Interviewer: A threonine sits in a loop beside a mostly nonpolar patch on our target, a bacterial ABM domain-containing protein.

The target sequence is: MNQPAREQITLVEVLELTAPFEVFTAIIEAAARRLETEGVSTLLGVRFYGRPGDTEVGAVITFANASQVMDHIRMISGWPEFKALLGAAKPIDVRVYGKLGEDAHAWLRTMNVVSKVFENPVAGFVR

The starting minibinder is: SEEIPDEFVENIYAFMLFFAKKGLLTKENVRKHQDDYFPGDKKKRVLMMDLLLKRVKKELKKKLSKEDKKNLKLLEKVFKEMKEEFKKR

Predicted complex (target, then binder):
């Protein structure tokens, strides 16, 4: 298993929408655009999944390592796009893949949404 | 019964401002949104409107573009109306 596959952190999230789907998608498009245009390097990627009419959406967030998780949270915490996202949807389930630092665990614990944690990589590959 | 955290007020404010900028800020949409966050709790819905009004008024004191001022005045109008509606329900 190569080093990136060993160190990467993935969060898989379910969010319950509190706004129309089209408003939520406009918010996450603005957030993703800002991440891209500002050259943000605290994550490898973020992907959102859903259908019009659904009341839940999925998110997959990937970080290169555990230290990026809290660096990313601290960086975006003041962003209008991130605040608007949290005003338009409620995280209801988070699955953690990889070993988080204690500060990131503590942050996630305050939301009480973590359902599963898989800390130990066993096998895999990342290009 | 409990206070609403400042961070949560900021999140809702940011969303409602985005909502206004998209031309989607209506009493019905605010009602549905607040019912989803505070089901069965009209006291918290009233308190949230008060806190959002304070936040909007603070922002209105700043030097603003014509468009930003328009959106903030719409927020102020809708939040005042929804505060009165939530008090009756």
């Amino acid at each position: 298993m190569n080093q990136p596959a060993r160190e990467q952190i993935t969060l898989v999230e379910v969010l319950e929408l509190t706004a129309p789907f089209e408003v939520f998608t406009a918010i996450i498009e603005a957030a993703a655009r800002r991440l891209e245009t500002e050259g943000v390097s605290t994550l490898l990627g973020v992907r959102f999944y859903g259908r019009p009419g659904d009341t839940e959406v999925g998110a997959v967030i990937t970080f290169a390592n555990a230290s990026q998780v809290m660096d990313h949270i601290r960086m975006i915490s003041g962003w209008p796009e991130f605040k608007a996202l949290l005003g338009a949807a409620k995280p209801i389930d988070v699955r953690v893949y990889g070993k988080l630092g204690e500060d990131a665990h503590a942050w996630l614990r305050t939301m009480n949404v973590v359902s599963k944690v898989f800390e130990n990589p066993v096998a895999g590959f990342v290009r | 019964s409990e206070e609403i955290p400042d961070e949560f007020v900021e999140n809702i404010y940011a969303f409602m401002l985005f909502f206004a900028k998209k031309g989607l800020l209506t009493k019905e949409n605010v009602r549905k949104h607040q019912d989803d966050y505070f089901p069965g709790d009209k006291k918290k819905r009233v308190l949230m409107m008060d806190l959002l009004l304070k936040r909007v008024k603070k922002e209105l004191k700043k030097k603003l573009s014509k468009e930003d001022k328009k959106n903030l005045k719409l927020l102020e109008k809708v939040f005042k109306e929804m505060k009165e509606e939530f008090k009756k329900r």

Designer: All structures and binding changes here are computed predictions, not lab measurements.

Interviewer: Does F15->W/F19->R make the binder bind the target better?

Designer: No, predicted binding is far worse. In the starting binder's first helix, F15 lies against target A19, I27, A84, G87 and A88, and F19 against target V23. The variant has no reliable placement. Extra bulk or charge may suit this nonpolar patch poorly.

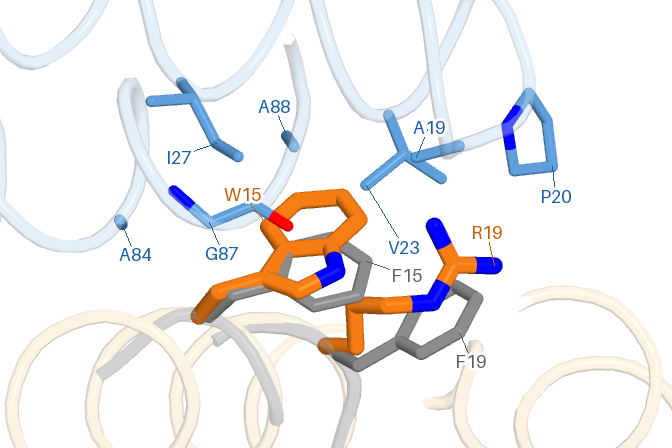
F15->W/F19->R overlaid on the earlier pose, with old side chains gray, new ones orange, and target residues, including V23 and I27, blue. In every panel, a dashed line is a polar contact in that particular model; some don't hold up in repeat predictions, and the text doesn't count them.

Interviewer: What happens when the binder carries N11->D/D36->T?

Designer: Modelled binding deteriorates sharply. Binder N11 normally touches target K83 and L86, and D36 touches target T18. With the variant's position uncertain, contacts can't show which swap is responsible.

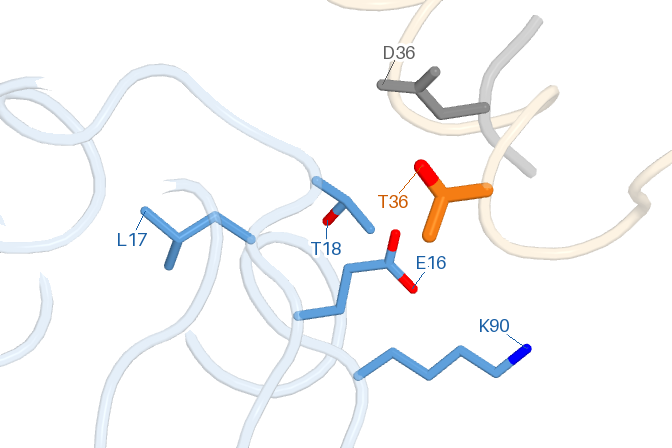
D36->T beside target E16, T18 and K90.

Interviewer: Would F18->Y/Y37->H count as affinity-maturing?

Designer: No, predicted affinity stays flat, so the start stands. Binder Y18 keeps target A26 and I27 and adds V23. Binder H37 gains a hydrogen bond to target T18, but loses tyrosine's contact with K90 and bond to the L86 backbone. These changes may cancel.

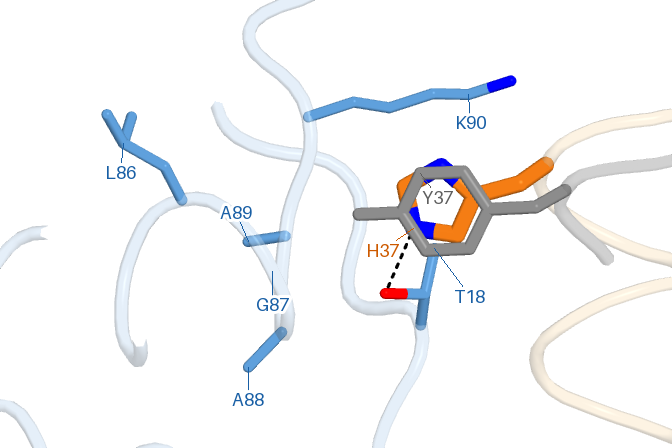
Y37->H beside target T18, L86 and K90.

Interviewer: Does E10->D/A14->S make this a weaker binder?

Designer: Yes, it is predicted to be much weaker, with no dependable binding position. Binder E10 only grazes target K83, while A14 nestles against target K83 and A84. Both replacements favor helices less, and serine adds polarity to a close contact, so either could contribute.

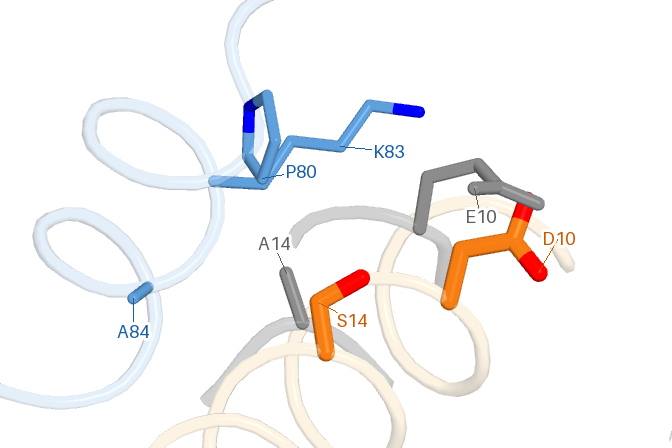
E10->D/A14->S beside target P80, K83 and A84.

Interviewer: Does D36->N/Y37->Q improve binding?

Designer: Yes, predicted binding rises greatly, making this the best design so far. In the binder's second helix, position 36 now only brushes target T18. Binder Q37 hydrogen-bonds to that threonine, giving up tyrosine's packing and backbone bond. Removing aspartate's charge may help, but the contacts alone don't explain so large a gain.

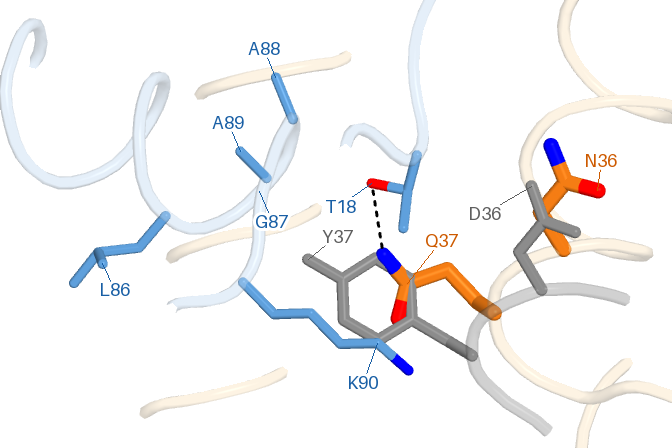
D36->N/Y37->Q beside target T18, L86 and K90.

Interviewer: What happens on adding Q37->H/R89->E?

Designer: Computed binding improves, and both swaps carry forward. Binder H37 keeps the hydrogen bond to target T18, rests against T18 and K90, and bonds to the G87 backbone. Binder F18 also reaches target V23. Position 89, in a binder loop, makes no lasting contact either way. Histidine's polar ring plausibly helps, though the swaps aren't separated.

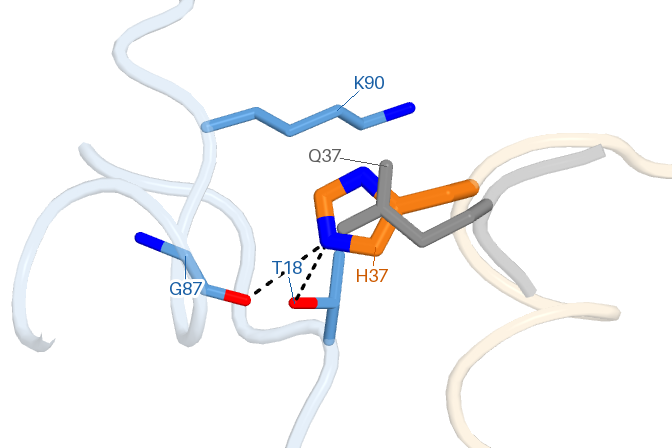
Q37->H beside target T18, G87 and K90.

Interviewer: Would F19->M mature affinity?

Designer: Yes, predicted affinity rises, and this becomes the best design so far. Methionine touches target V23, as phenylalanine does. Binder F18 shifts from target V23 to A30, and binder H37 loses its bond to target G87. A flexible side chain may let the neighboring ring settle better.

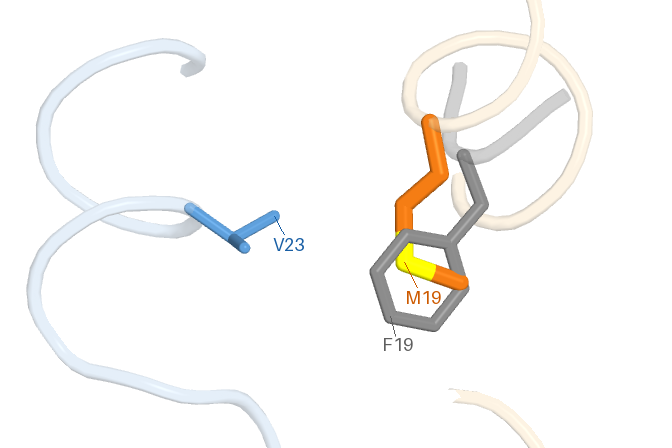
F19->M beside target V23.

Interviewer: Is the binder weaker with F15->E?

Designer: Yes, far weaker in the prediction. Glutamate keeps target A84, G87 and A88 but loses A19, V23 and I27. Binder H33 also leaves target T18, while new contacts form with target P20 and V23. Burying a charge among nonpolar residues is the likely cost.

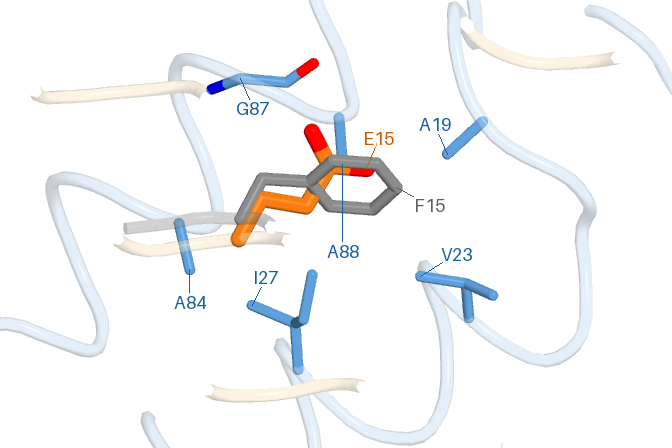
F15->E among target A19, V23, I27 and A84.

Interviewer: Does F15->L/D50->E make it bind better?

Designer: No, predicted binding stays about the same, and neither swap is kept. Leucine retains only target G87 and A88, while binder L24 and H33 pick up target V23 and A19, respectively. Position 50, in the binder's third helix, has no consistent contact before or after. Staying nonpolar at 15 may matter more than reach.

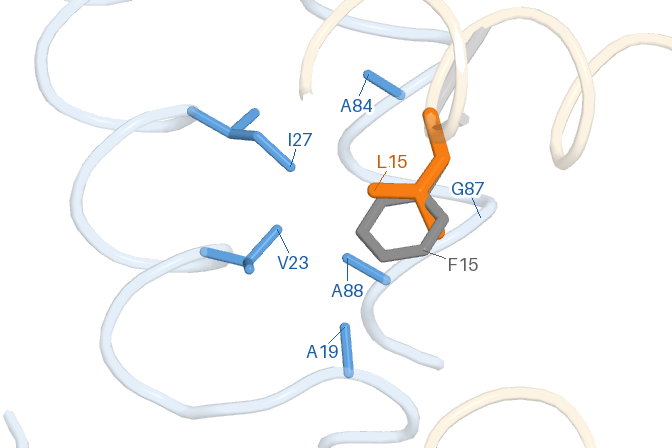
F15->L among target I27, G87 and A88.

Interviewer: What happens to binding with N11->E/F15->Y?

Designer: It is expected to stay level, so the best design so far stands. Binder E11 preserves the contacts with target K83 and L86. Binder Y15 loses target V23 and A84 but keeps the rest. Elsewhere, binder H37 regains its bond to target G87, and F18 loses target A30, possibly an even trade.

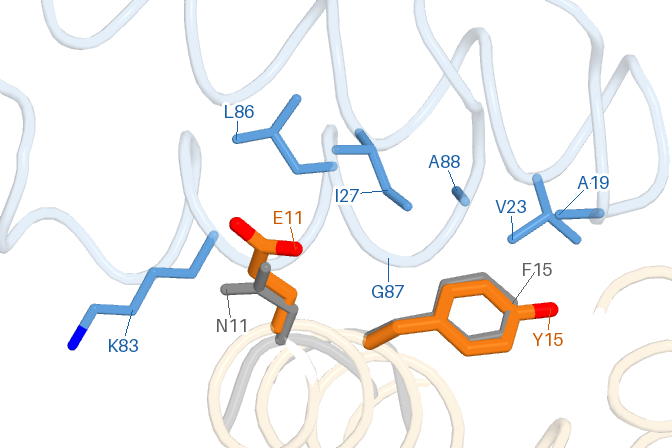
N11->E/F15->Y beside target I27, K83 and L86.

Interviewer: Is N11->V an affinity-maturing swap?

Designer: No, it severely erodes predicted affinity. Valine keeps target L86 but loses K83, and binder I12 comes away from target G87. New contacts from binder F18 and L24 apparently don't compensate. Valine is nonpolar and branches near the backbone, which may suit neither the nearby lysine nor the binder's helix.

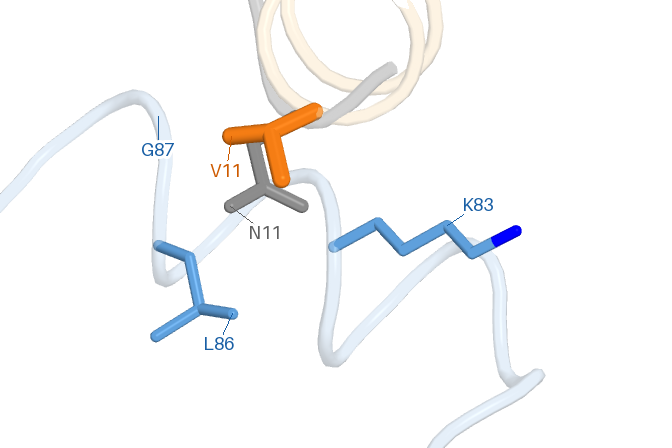
N11->V beside target K83, L86 and G87.

Interviewer: Could you tell me whether F15->Y/F18->H weakens the binder?

Designer: It is modelled as no weaker, just equivalent, and isn't carried forward. Binder Y15 again loses target V23 and A84, while H18 keeps target I27 but loses A26 and A30. Binder H37 regains its bond to target G87, perhaps offsetting the reduced packing.

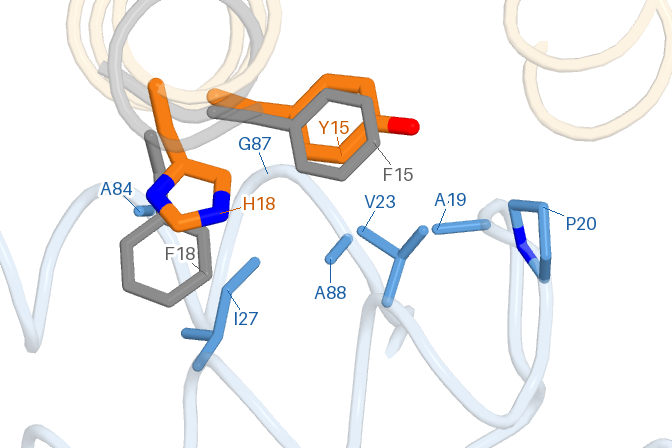
F15->Y/F18->H beside target V23, I27 and A84.

Interviewer: Does F15->L/N36->Y strengthen binding?

Designer: No, computed binding is about the same, so nothing is adopted. Leucine again reaches only target G87 and A88. Binder Y36 trades asparagine's bond to the target T18 backbone for one to E16, and touches both residues. That may balance binder N11 losing target K83 and H37 losing its bond to target T18.

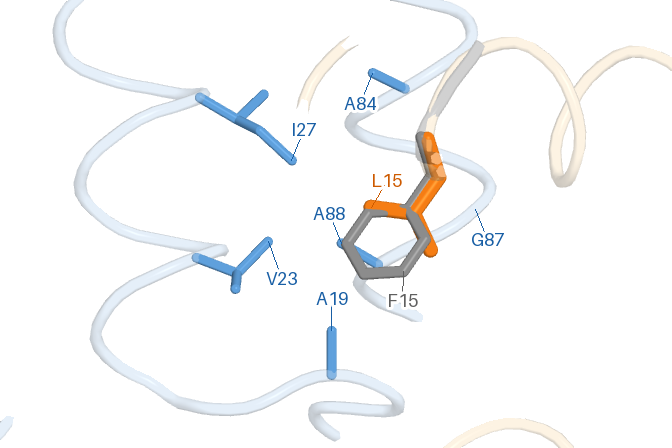
F15->L among target A19, G87 and A88.

Interviewer: What happens with N11->M/H33->Q?

Designer: Predicted binding deteriorates badly, leaving no trustworthy arrangement. Binder N11 ordinarily meets target K83 and L86, while H33 touches target T18 and hydrogen-bonds to the G87 backbone. Glutamine may not reproduce that bridge, but either swap could be responsible.

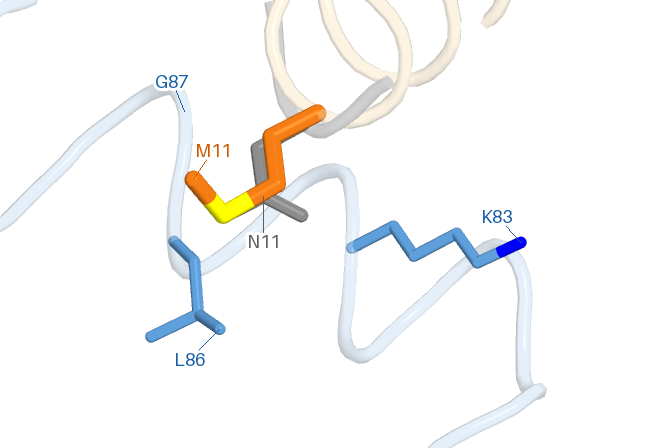
N11->M beside target K83, L86 and G87.

Interviewer: Would N11->G/N36->F mature affinity?

Designer: No, modelled affinity falls steeply, and the binder can't be placed reliably. Glycine has no side chain to offer target K83 and L86 and may loosen the helix. Phenylalanine's side chain can't replace asparagine's hydrogen bond to the target T18 backbone. Their separate effects are unknown.

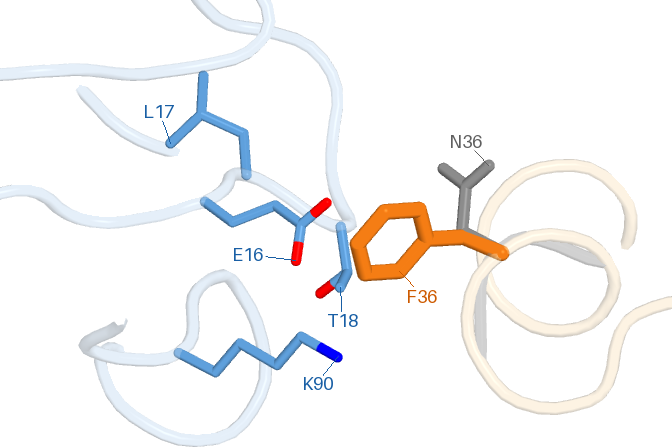
N36->F overlaid on the earlier pose, beside target E16, T18 and K90.

Interviewer: Does F18->I/N36->G leave a weaker binder?

Designer: Yes, it is predicted to be weaker. Binder I18 keeps target I27 but exchanges A26 and A30 for A84, and F15 loses target V23. Binder G36 leaves target T18, bonding through its backbone to K90, while H37 regains its bond to target G87. Lost packing or glycine's flexibility could explain the decline.

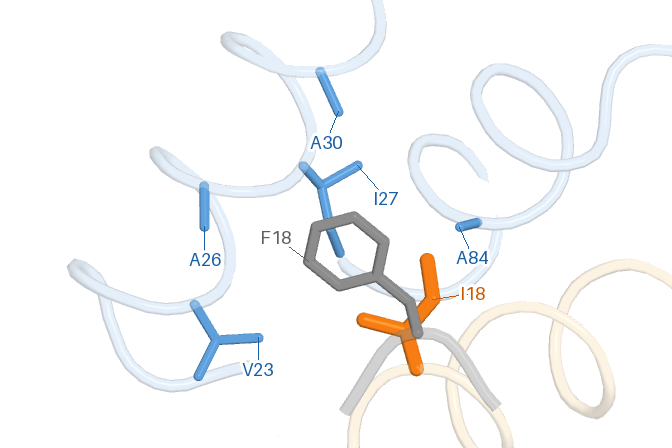
F18->I beside target A26, I27, A30 and A84.

Interviewer: Which design is best overall?

Designer: The one carrying F19->M/D36->N/Y37->H/R89->E, predicted to bind far better than the start.

Its sequence is: SEEIPDEFVENIYAFMLFMAKKGLLTKENVRKHQDNHFPGDKKKRVLMMDLLLKRVKKELKKKLSKEDKKNLKLLEKVFKEMKEEFKKE

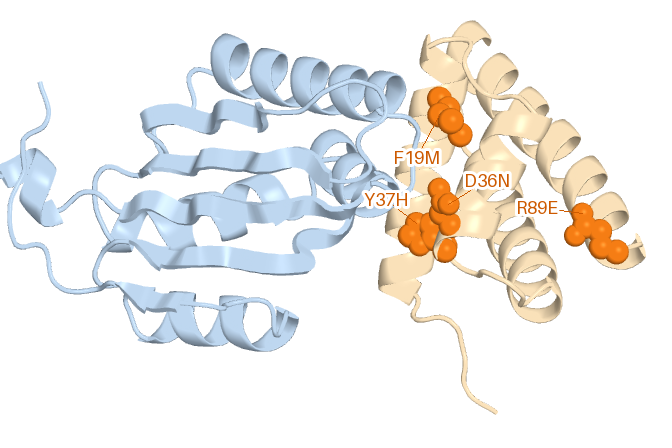
The final complex, with the target pale blue, the binder pale orange, and side chains that differ from the start as orange spheres.

Interviewer: What does this target want from a binder?

Designer: The predictions favor a nonpolar face on the first helix. Binder F15 spans target A19, V23, I27, A84, G87 and A88, flanked by small A14, aromatic F18 and flexible M19. Leucine or tyrosine at 15, and tyrosine or histidine at 18, appear tolerated in paired swaps. Position 11 fares best with polar asparagine or glutamate beside target K83 and L86.

On the second helix, they favor hydrogen-bonding side chains without negative charge: binder H33, N36 and H37, gathered around target T18.

They argue most clearly against glutamate at 15 and valine at 11. Tryptophan at 15, arginine at 19, serine at 14 and glycine in either contact helix also look risky, though that evidence comes only from paired swaps.